The site on this sporulation protein from Ruminococcus sp. poses a problem of mixed chemistry. Its strands present leucines and a tryptophan among glutamates and arginines, so a binder has to cover nonpolar surface without leaving the neighbouring charges buried and unpaired.

Target sequence, possibly a single domain: MIAVNQKPIFADRIELSGNTDIYFDRCRRLLECTDMLMLLEAGGHRIAVWGHSLSASDYSSSGLHISGEIRAIEFDGGL

Starting nanobody sequence: QVQLQESGGGLVQAGGSLRLSCAASGNTFSINIMGWYRQAPGKEREFVAGIRREIANYADSVKGRFTISRDNAKNTVYLQMNSLKPEDTAVYYCAAFSLPLFSSYWGQGTQVTVSS

Modelled complex:
């Protein structure tokens, strides 16, 4: 694999800490924000986060933090 | 452009059952997620159950009593509600989401009333 100066092959960084915390470097829009489902646009991707007791914090142009019990993450609708 | 039509609501005694249906029509090609929300008088709308592909997720208050399922041939999602309780009384809304279009679609709602 060839890497180019800190730019990952993936779009933006998404960090998952166990199944309790997920961090997005850049979050552009948040379509749905509930304790079981978050729908967001981040890093050029449209993402669904499924779970329980989900909450969103630190929502800004610089990122988003979702915490709770994360059960599934889906990118771009799985076409 | 997607239209959602709920049906199957009504009045039922506690302990009874109802089956809600939600038929999707229009440009349903990109719909990834379908589900059910409910809103009781004076309360915020809450997510009840959702399904993507064949994987379902449920609110704790309905787990074990409600079952969501999907008939892809009919573009229809169902909510089988068993062991109904008065606290299940609400307007139930069907919702559909498209990740590729980053869009949500909502039905008009169907009333479910559970008498004691």
């Amino acid at each position: 694999m060839i890497a180019v100066n800190q730019k990952p092959i993936f779009a933006d960084r998404i960090e998952l800490s166990g199944n309790t915390d997920i961090y997005f470097d850049r979050c552009r829009r948040l379509l749905e924000c509930t304790d079981m489902l978050m729908l967001l646009e981040a890093g050029g991707h449209r993402i669904a986060v499924w779970g329980h007791s989900l909450s969103a914090s630190d929502y800004s142009s610089s990122g988003l933090h979702i915490s709770g019990e994360i059960r599934a993450i889906e990118f771009d609708g799985g076409l | 452009q997607v239209q959602l039509q709920e049906s199957g609501g009504g009045l039922v005694q506690a302990g009874g059952s109802l089956r809600l249906s939600c038929a999707a029509s229009g440009n349903t090609f990109s719909i990834n997620i379908m589900g059910w929300y409910r809103q009781a008088p004076g309360k915020e709308r809450e997510f009840v159950a959702g399904i993507r592909r064949e994987i379902a997720n449920y609110a704790d208050s309905v787990k074990g009593r409600f079952t969501i399922s999907r008939d892809n041939a009919k573009n229809t999602v169902y909510l089988q509600m068993n062991s109904l309780k008065p606290e299940d009384t609400a307007v139930y809304y069907c919702a559909a989401f498209s990740l590729p279009l980053f869009s949500s679609y909502w039905g008009q709602g169907t009333q479910v009333t559970v008498s004691s």

All structures and binding outcomes described here were computed, and none was measured. Residues are numbered sequentially along each chain, not by an antibody scheme.

In the starting model, the nanobody's CDR3 lay across the target strands bearing L39 and R46. Binder I33, F47, R52 and N57 gathered around target W50, and framework Y37 hydrogen-bonded to target E32.

## Step 1: Position 53

The edit R53->L replaced a CDR2 arginine that had no consistent contact with the target. The variant ranked lower than the starting sequence, which remained the working design. It could not be placed reliably on the target, so the contacts offered no explanation.

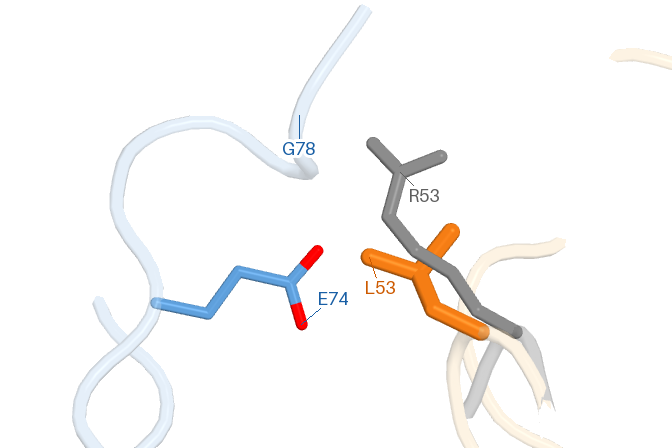
R53->L is overlaid on the earlier pose near target E74 and G78, with the old side chain gray, the new one orange and target residues blue. In every panel, a dashed line is a polar contact in that particular model; some don't hold up in repeat predictions, and the text doesn't count them.

## Step 2: Position 102

F102->Y added a hydroxyl to a CDR3 ring that nestled among target R29, L31, L39, L40, E41 and R46. The variant was predicted to bind far more weakly and was dropped. No dependable pose emerged, but such an enclosed ring may have had neither room nor a partner for a hydroxyl.

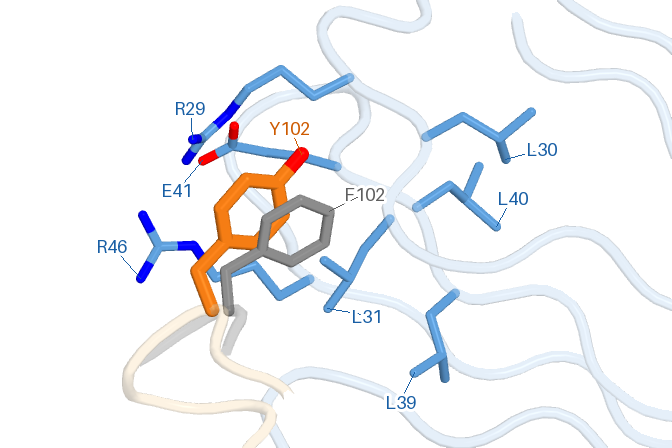
F102->Y is overlaid on the earlier pose among target R29, L31, L39, E41 and R46.

## Step 3: Position 99

Also in CDR3, L99->Y changed a leucine resting against target A48, E74 and D76. It came out behind in the prediction, and leucine stayed. The binding geometry was uncertain, though a rigid ring plausibly fitted this spot less well.

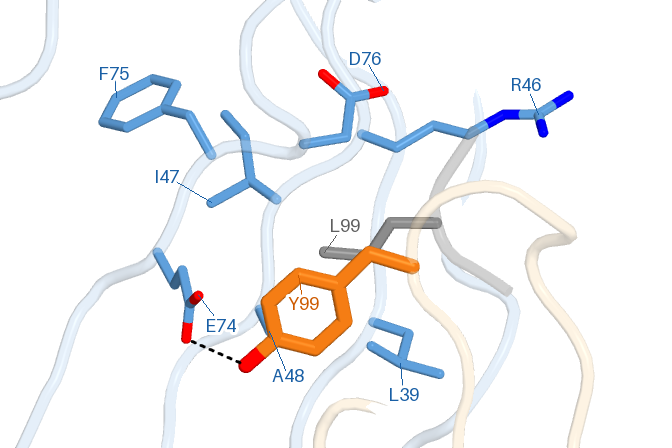
L99->Y is shown with target R46, A48, E74 and D76.

## Step 4: Position 97

F97->V shortened the CDR3 side chain that covered target E32 and L39. This design ranked far lower and was set aside. It had no convincing pose, and valine was probably too short to cover the same surface.

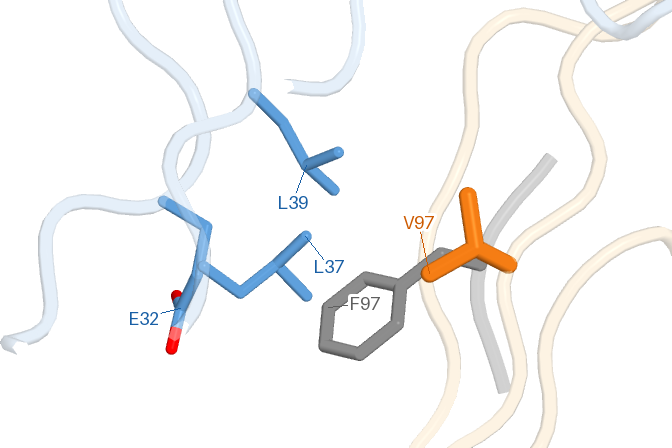
F97->V is superimposed on the earlier pose beside target E32, L37 and L39.

## Step 5: Position 52

In CDR2, R52->L replaced an arginine lying against target W50 and E74. The variant was predicted to bind more tightly and became the working design.

L52 still touched target W50, while its neighbours gained contacts. Binder R53 formed a salt bridge with target E74, and binder I55 both leaned on target W50 and made a backbone hydrogen bond to it. A compact nonpolar side chain likely suited the tryptophan and let the rest of the loop settle closer.

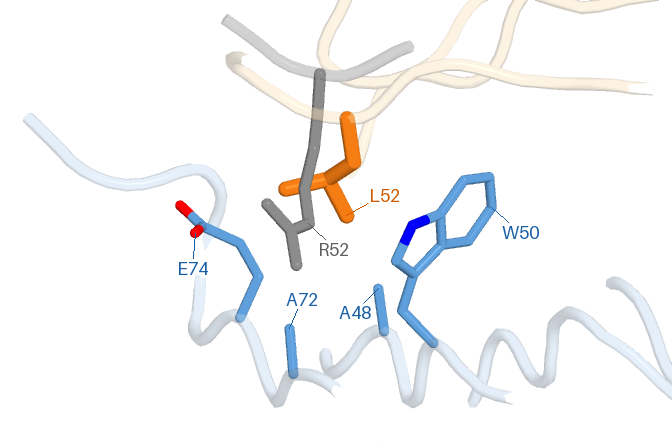
R52->L is shown with target A48, W50, A72 and E74.

## Step 6: Position 99

L99->F altered a leucine that now contacted target R46, I47, A48, E74, D76 and G77. It came out far behind the working design in the prediction and was not kept. No pose was well defined. Since phenylalanine lost ground as tyrosine had, ring bulk seemed a likelier problem than the hydroxyl.

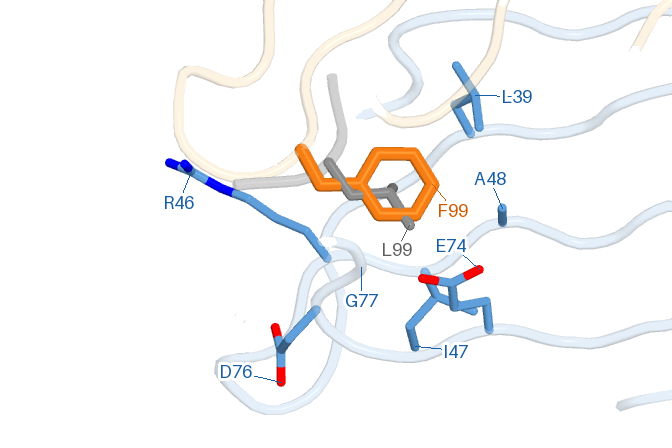
L99->F is shown amid target R46, I47, A48, E74, D76 and G77.

## Step 7: Position 53

R53->Y exchanged the arginine now paired with target E74 for a neutral ring. The design ranked lower, so arginine was retained. Y53 lay against E74 and hydrogen-bonded to it, and binder N32 gained a hydrogen bond to the same glutamate, while binder L99 lost target D76. The neutral bonds apparently did not make up for the salt bridge and the lost packing.

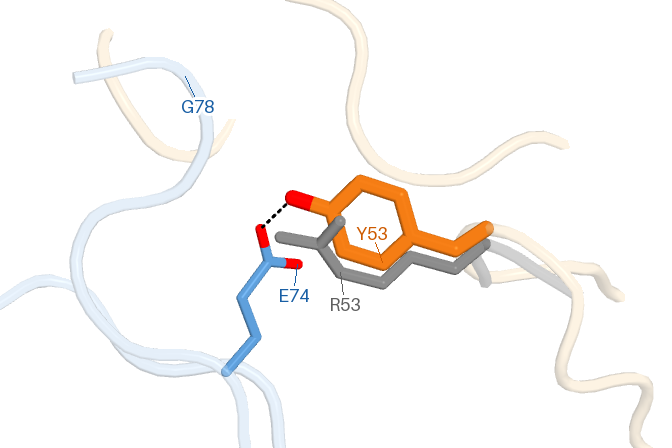
R53->Y is shown beside target E74 and G78.

## Step 8: Position 51

I51->Y enlarged a CDR2 residue that only grazed target W50. It came out ahead in the prediction and joined L52 in the working design.

The tyrosine was just as peripheral to W50, but binder N32 gained a hydrogen bond to target E74, and framework F47 reached target T34. Any benefit was probably indirect, since the tyrosine's own contacts did not explain it.

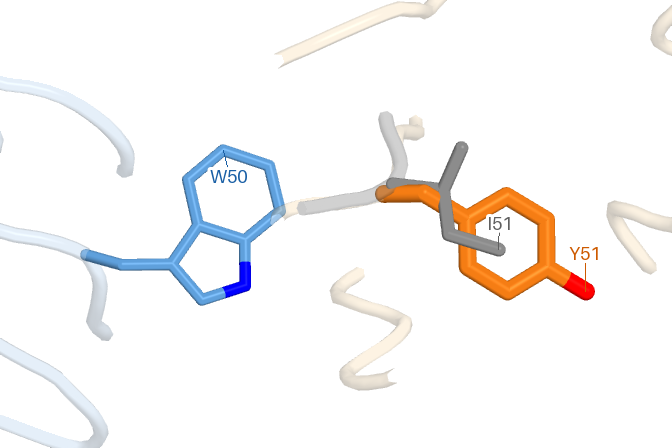
I51->Y is shown with target W50.

## Step 9: Position 97

F97->Y put a hydroxyl on the ring spanning target E32, L37 and L39. Predicted binding was far weaker, and phenylalanine stayed. The tyrosine touched the same residues, yet binder Y37 lost its packing against target E32 and binder I55 its backbone hydrogen bond to target W50. Accommodating the hydroxyl may have shifted the whole nanobody.

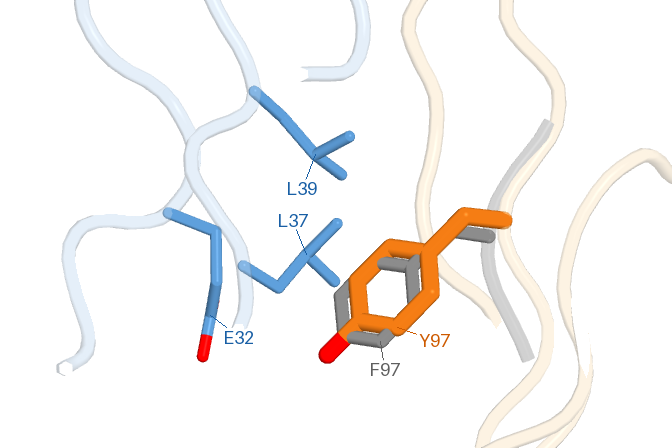
F97->Y is shown against target E32, L37 and L39.

## Step 10: Position 52

L52->Q introduced an amide where leucine touched target W50 and E74. The variant ranked far lower and was discarded. Glutamine hydrogen-bonded to both residues, but binder N32 lost its bond to E74, and binder I55 lost both its packing and its backbone bond to W50. The amide seemed to compete for partners that its neighbours had been using.

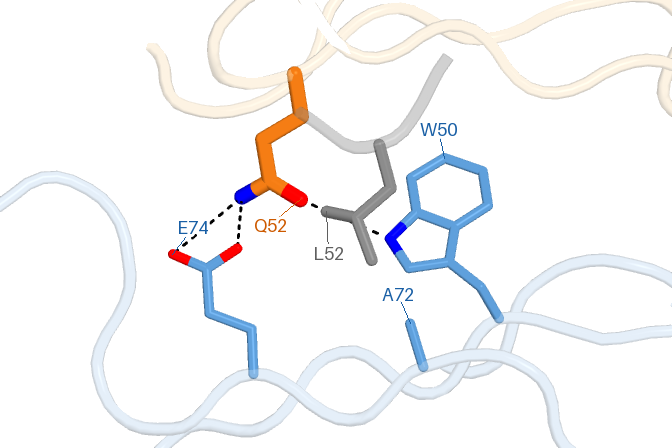
L52->Q is shown with target W50, A72 and E74.

## Step 11: Position 99

L99->R placed a positive charge at the leucine sitting between target R46 to A48 on one side and E74, D76 and G77 on the other. It was predicted to bind far more weakly and was not adopted. Its placement was unresolved. Despite the nearby acids, arginine may have been too long, or been repelled by target R46.

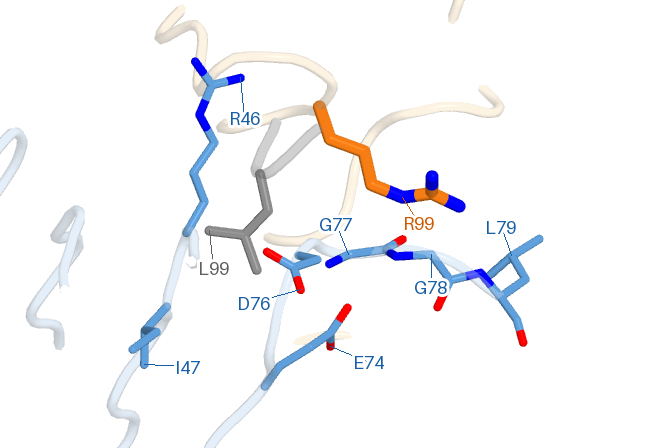
L99->R is overlaid on the earlier pose near target R46, I47, E74, D76 and G77.

## Step 12: Positions 32, 52 and 100

N32->D + L52->K + P100->I involved all three CDRs. Binder N32 had hydrogen-bonded to target E74 and the G77 backbone, and L52 had touched target W50 and E74. Binder P100 had met target G77 and made a backbone hydrogen bond to target R46.

The combination ranked far lower, and none of it was kept. There was no trustworthy pose. Aspartate might have repelled target E74, but the loss could not be assigned to one edit.

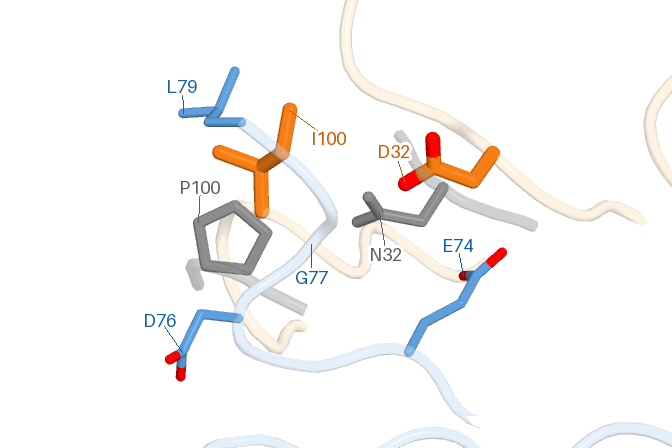
P100->I and N32->D are shown with target E74, D76, G77 and L79.

## Step 13: Position 97

F97->G removed the side chain lying over target E32, L37 and L39. The variant fell far behind in the prediction, leaving the working design unchanged. It found no clear pose. Glycine presumably left the target leucines uncovered and may also have loosened CDR3.

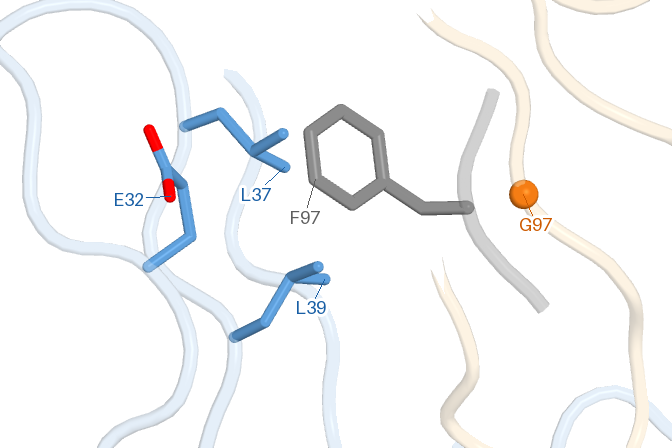
F97->G is superimposed on the earlier pose with target E32, L37 and L39.

## Step 14: Positions 57, 59 and 97

N57->K + A59->D + F97->Q changed CDR2 and CDR3 together. Binder N57 had contacted target M36 and W50 and hydrogen-bonded to target R71 and the G51 backbone. Binder A59 had brushed target M36, and F97 had covered target E32, L37 and L39.

This design was predicted to bind far more weakly and was dropped. No reliable complex emerged. Losing F97 could have sufficed, given the single edits there, so the other two edits could not be judged.

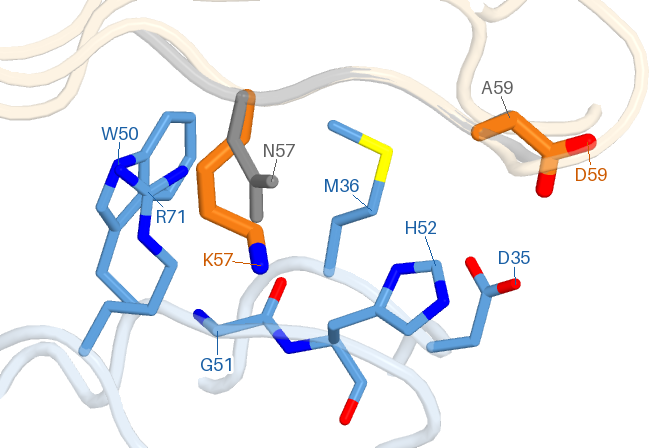
N57->K and A59->D are overlaid on the earlier pose near target M36, W50, G51, H52 and R71.

## Step 15: Positions 51, 55 and 58

Y51->I + I55->L + Y58->A lay wholly within CDR2 and included a return to the original residue at 51. Binder Y51 had skimmed target W50, while I55 had rested on it and made a backbone hydrogen bond to it. Binder Y58 had only marginal contact with target M36 and H52.

The variant ranked higher and became the working design. Each new residue kept its predecessor's contacts, so these did not explain the gain, and no edit could be credited alone.

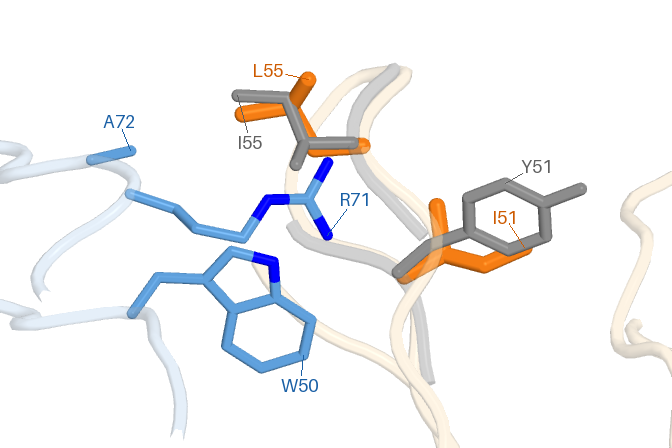
I55->L and Y51->I are shown with target W50, R71 and A72.

## Step 16: Position 52

L52->I moved the branch point of the side chain resting on target W50. It came out far behind in the prediction, and leucine was kept. Isoleucine touched target W50 and E74, but binder L55 lost its backbone hydrogen bond to W50. That bond had also vanished with glutamine, suggesting that the loop's fit depended on leucine's shape as well as its nonpolar character.

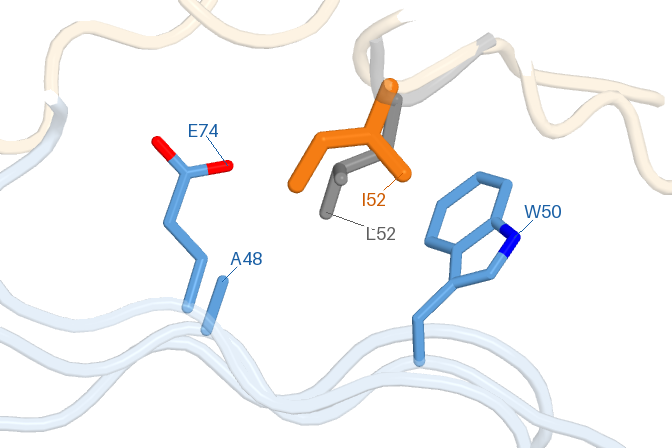
L52->I is shown beside target A48, W50 and E74.

## Step 17: Positions 52, 97 and 101

L52->I + F97->Q + L101->F replaced the leucine on target W50, the ring over target E32, L37 and L39, and a CDR3 leucine that scarcely reached target R46. The variant ranked far lower and was not carried forward. Its pose was uncertain. The edits at 52 and 97 were the likely causes, given earlier steps, and the effect of F101 remained unknown.

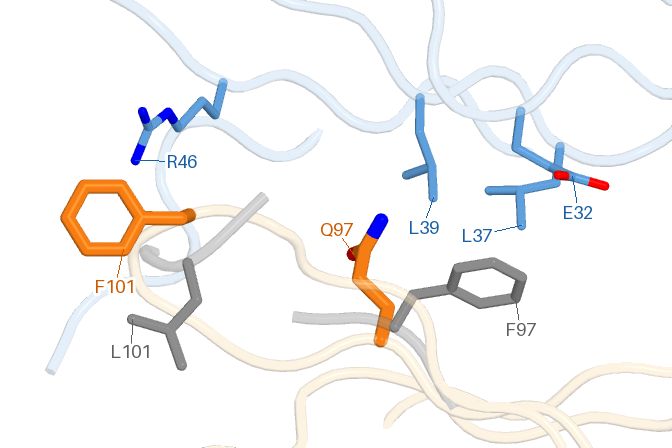
F97->Q and L101->F are overlaid on the earlier pose with target E32, L37, L39 and R46.

## The resulting design

The best design came from step 15 and differed from the start by R52->L + I55->L + Y58->A. It ranked far higher than the starting nanobody, and its interface was predicted with moderate confidence.

Final sequence: QVQLQESGGGLVQAGGSLRLSCAASGNTFSINIMGWYRQAPGKEREFVAGILRELANAADSVKGRFTISRDNAKNTVYLQMNSLKPEDTAVYYCAAFSLPLFSSYWGQGTQVTVSS

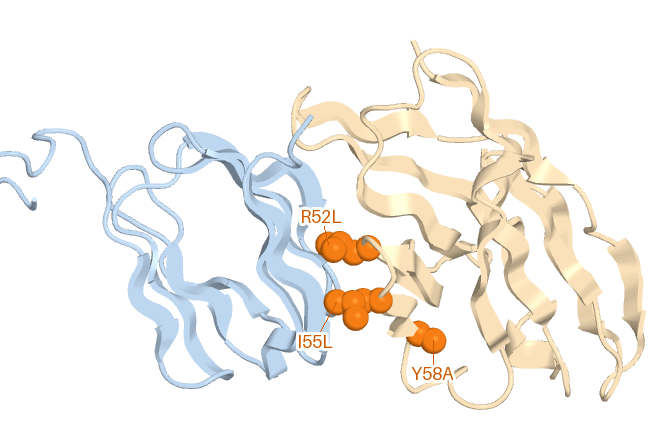
The whole final complex is shown with the target pale blue, the binder pale orange and the side chains that differ from the start as orange spheres.

## What this target asked of a binder

The predictions favored a nonpolar CDR3, with F97 over target L37 and L39, L99 beside target A48, and F102 among target L31, L39 and their charged neighbours. Around target W50 they favored leucine at binder position 52 and an aliphatic residue at 55 with its backbone hydrogen bond intact, while arginine at 53 paired with target E74. Binder I33, Y37, F47, N57 and P100 also carried the interface, although none was tested alone.

The predictions disfavored a hydroxyl on either CDR3 phenylalanine, a smaller residue at 97, a ring or arginine at 99, and a polar or beta-branched residue at 52. Overall they favored closely fitted nonpolar side chains over new hydrogen bonds that came at the cost of existing contacts.